# Reviewing a minibinder against a possible Prochlorococcus zinc finger

The starting design is an 80-residue minibinder that lays two helices against its target, a possible C2H2-type zinc finger from Prochlorococcus. All structures and outcomes here are predictions from a model, and none has been tested experimentally.

Target sequence: MKEPKREALPIVTGWLVAPTRDFCLFFIRDPKSSVGYPSVLSQLWYCTIEGSPTKLKNTRRIDLNSAEETWRELISNGWELVEDQINDDAA

Starting design: NPFKMIRAILFAIIRKLAIPINRINRMIKRVKEKLGDSKAGKKIMKALRKILKPLLKAQRKATDALMDAILEESEARAQQ

The two are predicted to dock like this:
Amino acid sequence: MKEPKREALPIVTGWLVAPTRDFCLFFIRDPKSSVGYPSVLSQLWYCTIEGSPTKLKNTRRIDLNSAEETWRELISNGWELVEDQINDDAA
Amino acid sequence: NPFKMIRAILFAIIRKLAIPINRINRMIKRVKEKLGDSKAGKKIMKALRKILKPLLKAQRKATDALMDAILEESEARAQQ
Repeated sequence: MKEPKREALPIVTGWLVAPTRDFCLFFIRDPKSSVGYPSVLSQLWYCTIEGSPTKLKNTRRIDLNSAEETWRELISNGWELVEDQINDDAA
Repeated sequence: NPFKMIRAILFAIIRKLAIPINRINRMIKRVKEKLGDSKAGKKIMKALRKILKPLLKAQRKATDALMDAILEESEARAQQ
């Protein structure tokens, strides 16, 4: 018996917790980006062992294609999506 | 593609660092559960955090370098 993987990441947004759980990356579509050049804001945060963000370290703006590639690489390298923090619209 | 080689190296470093970091974090959690805020518990946790600190510093440096490499690649693409 094998459950198919659920569609969890249709777009590049949300919190990815490092496999060490000492910091997180937050990805969100840049609302100021144009339709012709969509961008993603990538924020690096310190986190608690439980994965809760505590302190913002930096923000980087990258193009959407690079962000999608990075997101997939992060997942395949052990970073985990934290669904509880996706509900936070405090972007 | 030099950006992809740099990213692969940095991801490998991050993965290798995660093993001892996660092990030490589990030890700290176990000591806190068993000994709480006792004098012995505090001494053991201090020793564990001393080992953990340089590993976390290395992990942060590798992650920052990774994100810088991704940004640099993004900027190169924008210039064609």

On the binder's first helix, K4, R7, F11 and R15 face a target helix bearing E69, E73, L74 and N77, while I21 and N22 reach the target loop at P19 and T20. The second helix runs from that loop across the target's strands, passing target F23, Y46, R60 and I62, and reaches target S66. Each mutant makes one substitution in the running best, which at first is the starting design.

## 1. R60E

The R60E mutant is predicted to leave this binder far better able to bind the target. The binder's arginine, on the second helix, rests against target F23 and Y46. Glutamate keeps that packing and adds a hydrogen bond to Y46 and a salt bridge with target K57, while binder T63 gains contact with target L44. Placing a negative charge beside the lysine probably explains much of the gain. R60E is carried forward.

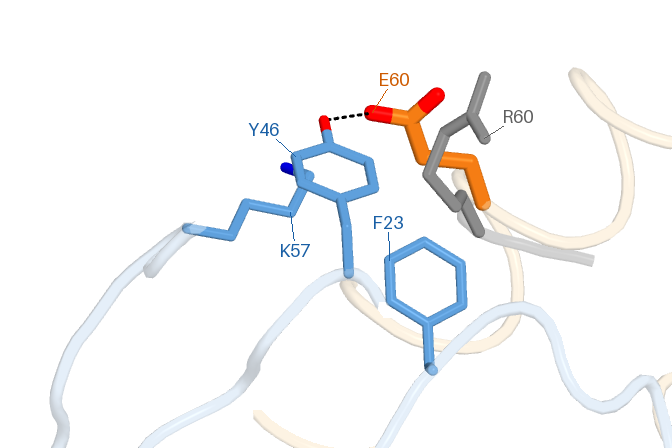
R60E beside target F23, Y46 and K57, with the old side chain in gray, the new one in orange and target residues in blue. Here and below, any dashes link polar atoms that lie close in one sampled model; the text follows the consensus of the predictions, so the two can differ.

## 2. D68R

Set against the running best, the D68R mutant is judged far worse in predicted binding. Binder D68, on the second helix, forms a salt bridge with target R60. With arginine there, the binder cannot be placed reliably on the target, plausibly because an attraction has become a repulsion. D68 stays.

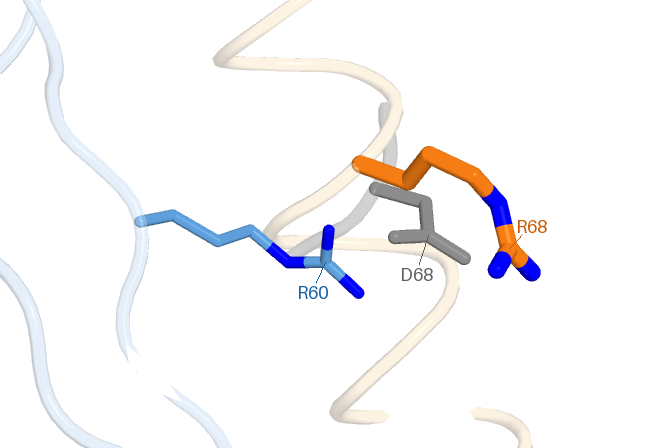
D68R beside target R60.

## 3. R77W

The short version for R77W: binding is expected to be worse. Near the end of the second helix, binder R77 hydrogen-bonds to target S66 and, in the running best, pairs with target E69. Tryptophan only grazes target D63, and binder A18 loses contact with target P19. The bulky ring may be a poor match for this polar edge, and it is not kept.

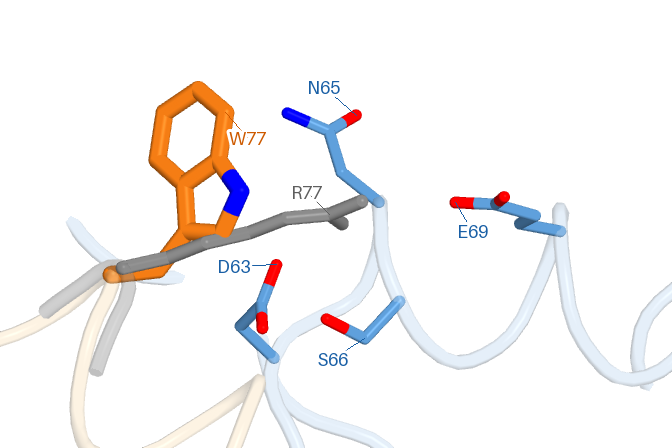
R77W with target D63, N65, S66 and E69.

## 4. R77T

Under R77T, predicted affinity for the target goes down. Threonine gives up the links to target S66 and E69 and finds no lasting partner, although binder T63 gains packing against target W79. The lost links may contribute, as may the poor fit of a beta-branched residue in a helix. R77 stays.

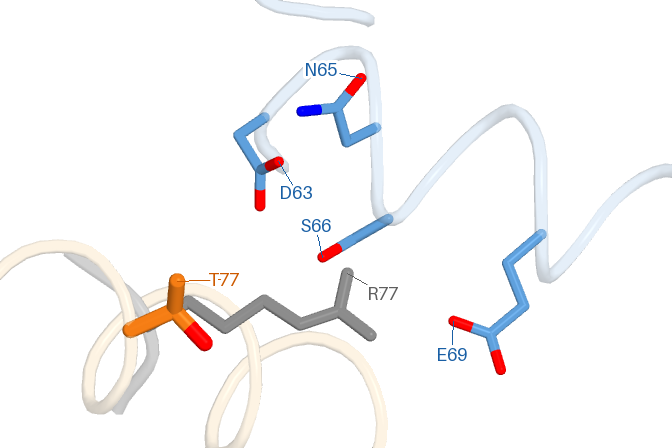
R77T with target D63, N65, S66 and E69.

## 5. L71K

For the L71K mutant, modelled binding is on a par with the running best. Binder L71, on the second helix, lies against target R60 and I62, and lysine does the same, presumably through the hydrocarbon part of its side chain. Binder A18 and N22 lose their contacts with target P19 at no evident cost. Leucine is retained.

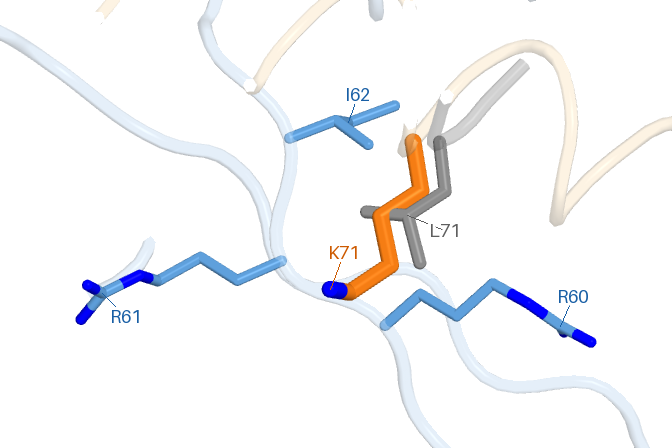
L71K near target R60, R61 and I62.

## 6. S74H

The S74H mutant is expected to leave the binder less able to bind the target. Binder S74, on the second helix, sits against target I62 and hydrogen-bonds to both the backbone and side chain of target D63. Histidine merely brushes target D63 and S66, and binder L71 loses contact with I62. The ring seems too large to reproduce serine's close fit, so S74 stays.

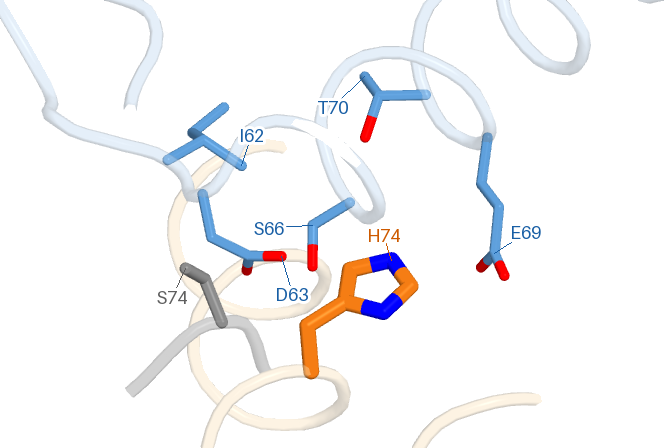
S74H among target I62, D63, S66, E69 and T70.

## 7. R7K

Compared with the running best, the R7K mutant is computed to bind better. At this first-helix position, arginine and lysine each form a salt bridge with target E73. Elsewhere, binder D64 loses its links to target N58 and R60, and binder L71 parts from target I62. These contacts do not explain the improvement. R7K joins R60E in the running best.

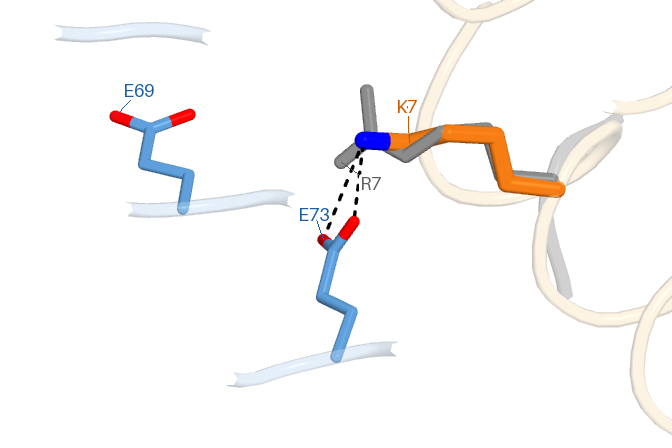
R7K facing target E69 and E73.

## 8. T63Y

In brief, T63Y is predicted to bind far worse. Binder T63, on the second helix, nestles against target F23 and L44. Tyrosine keeps F23 and trades L44 for target W79, while on the first helix binder I14 and A18 lose their packing with target P19, and R15 with target N77. This suggests that the large ring wedges the binder away from the surface. T63 stays.

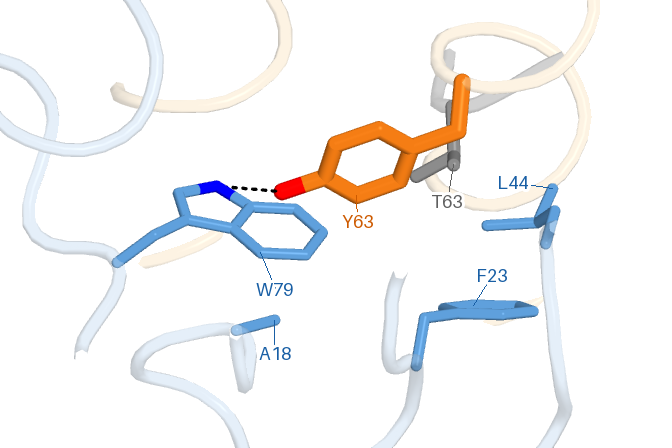
T63Y with target A18, F23, L44 and W79.

## 9. S74E

With S74E, computed affinity falls. Glutamate keeps serine's contact with target I62 and its hydrogen bond to the backbone of target D63, and also lies against target S66. However, the bond to the D63 side chain gives way to two negative charges close together, which probably outweighs the added packing. The substitution is dropped.

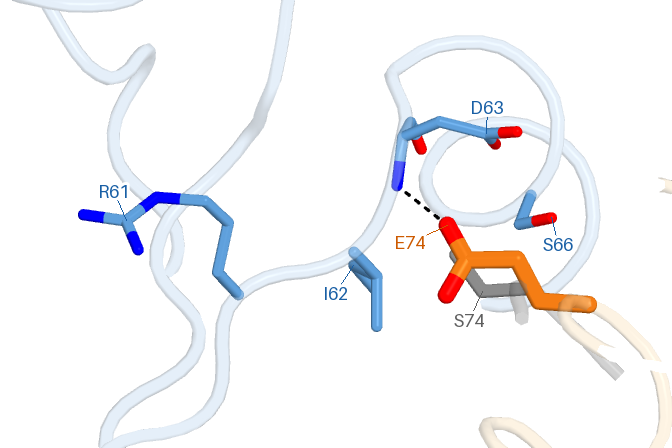
S74E near target R61, I62, D63 and S66.

## 10. F11E

For the F11E mutant, predicted binding shows a large loss relative to the running best. Binder F11, on the first helix, covers target E73, L74 and N77. With glutamate, no dependable bound arrangement emerges. Removing a broad hydrophobic surface and bringing an acid near target E73 could both be responsible. F11 stays.

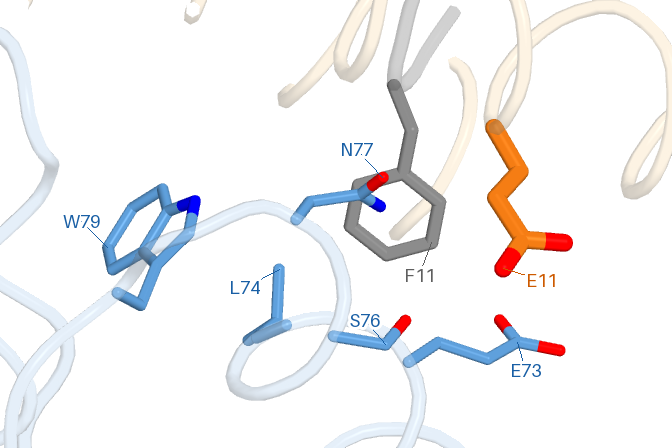
F11E with target E73, L74, S76, N77 and W79.

## 11. E60R

The E60R mutant, which restores the starting residue, is predicted to leave the binder less able to bind. Arginine still touches target F23 and Y46 and finds a salt bridge with target D22, but it forfeits the hydrogen bond to Y46 and the pairing with target K57. The new salt bridge appears not to make up for them, in line with the first mutant. E60 stays.

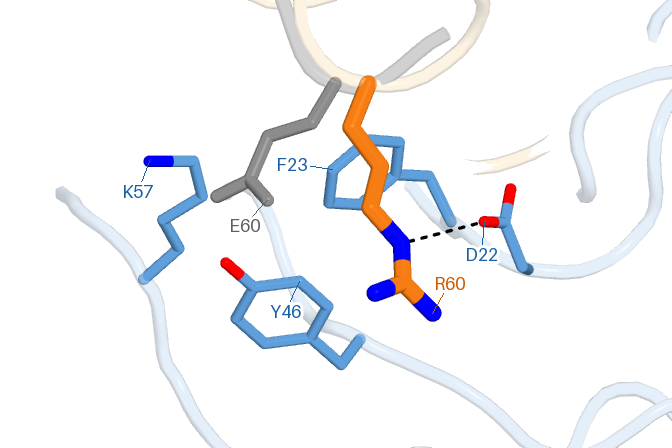
E60R beside target D22, F23, Y46 and K57.

## 12. S74V

Weighed against the running best, the S74V mutant is judged far worse in modelled binding. Valine contacts target I62 and S66, but its side chain cannot make serine's hydrogen bonds to target D63, and binder I70 loses its packing with I62. A fairly small size is apparently not enough here without the hydroxyl. Serine is retained.

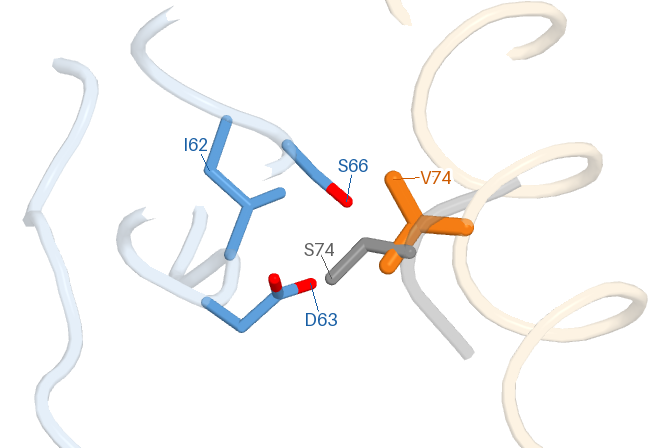
S74V near target I62, D63 and S66.

## 13. Q59S

The short version for Q59S: better binding is predicted. Binder Q59, on the second helix, hydrogen-bonds to target T20 and D22 and lies against both, as well as target F23. Serine keeps only a hydrogen bond to D22, while binder M67 gains contact with target W79. The shorter side chain may let the helix settle more comfortably onto the strands. Q59S is carried forward with R7K and R60E.

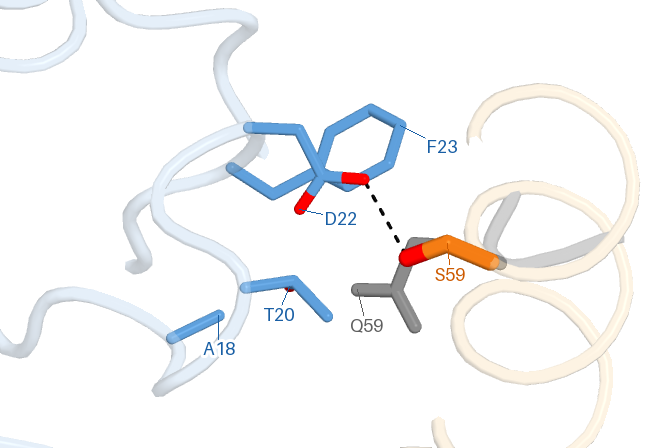
Q59S with target A18, T20, D22 and F23.

## 14. L17H

Under L17H, predicted affinity holds steady. Leucine and histidine alike only skim target T20 from the first helix, so the position seems peripheral. Binder R15 loses its packing against target N77 without apparent penalty. L17 stays.

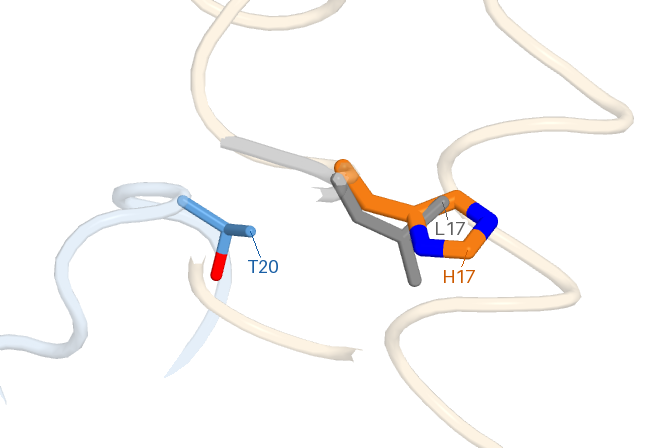
L17H near target T20.

## 15. R77S

For the R77S mutant, computed binding comes out level with the running best. Serine drops arginine's links to target S66 and E69 and makes no stable contact of its own. Those links therefore look dispensable, at least in this running best. The earlier losses with tryptophan and threonine may owe more to bulk and branching, though both were made in an earlier design. R77 is retained.

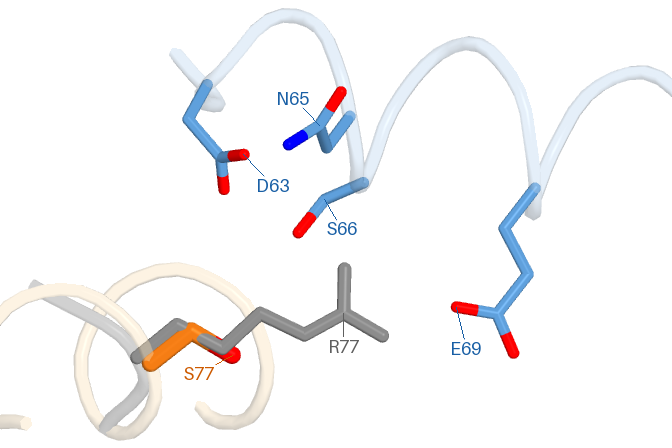
R77S with target D63, N65, S66 and E69.

## 16. L71W

The L71W mutant is expected to leave the binder about as able to bind as before. Tryptophan leans on target R60 as leucine does, while binder M67 exchanges its contact with target R60 for one with target L44. Together with L71K, this suggests a roomy position where quite different side chains supply adequate packing. L71 stays.

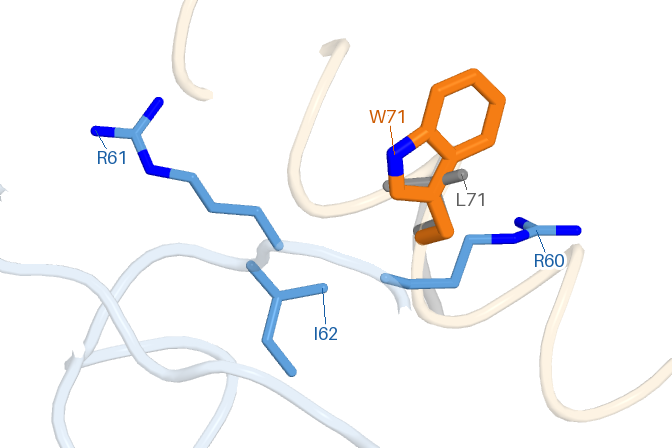
L71W near target R60, R61 and I62.

## 17. K7N

Set beside the running best, the K7N mutant is judged equivalent in predicted binding. Asparagine replaces the salt bridge to target E73 with a glancing contact, and binder M67 loses touch with target W79. The salt bridge thus seems unnecessary, and the gain from R7K may reflect removing arginine more than adding lysine. K7 stays.

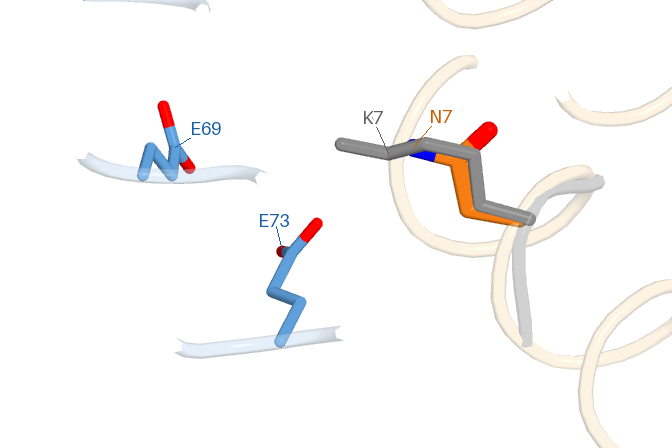
K7N facing target E69 and E73.

## The overall best and what the target wants

The best design carries R7K, Q59S and R60E. It is predicted to bind far better than the starting design, and its interface is modelled with confidence.

Final design: NPFKMIKAILFAIIRKLAIPINRINRMIKRVKEKLGDSKAGKKIMKALRKILKPLLKASEKATDALMDAILEESEARAQQ

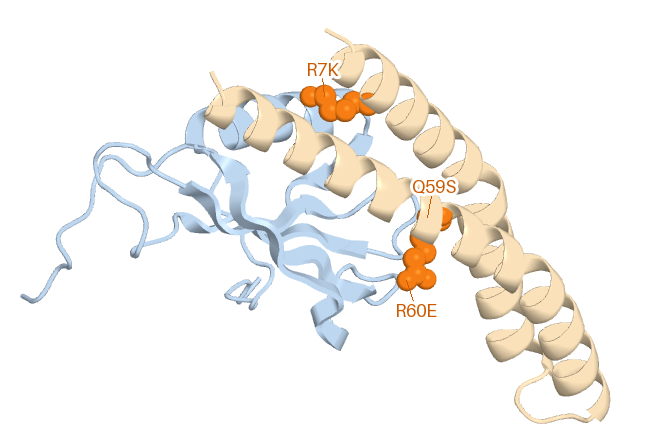
The whole final complex, with the target in pale blue, the binder in pale orange and the side chains changed by R7K, Q59S and R60E as orange spheres.

The predictions favor a binder whose second helix answers the positive charges on the target's strands with acids: glutamate at binder position 60 for target K57 and nearby Y46, and aspartate at 68 for target R60. They also favor compact residues along that helix, with serine at 59 bonding to target D22, threonine at 63 against target F23 and L44, and serine at 74 bonding to target D63. On the first helix, they favor keeping phenylalanine at 11 over target E73, L74 and N77.

Binder positions 17 and 71 tolerate the substitutions tried, position 7 does as well with asparagine as with lysine, and 77 accepts serine in place of arginine. The choices to avoid in the binder, on these predictions, are arginine at 7, 60 or 68, glutamate at 11, tyrosine at 63, tryptophan or threonine at 77, and histidine, glutamate or especially valine at 74.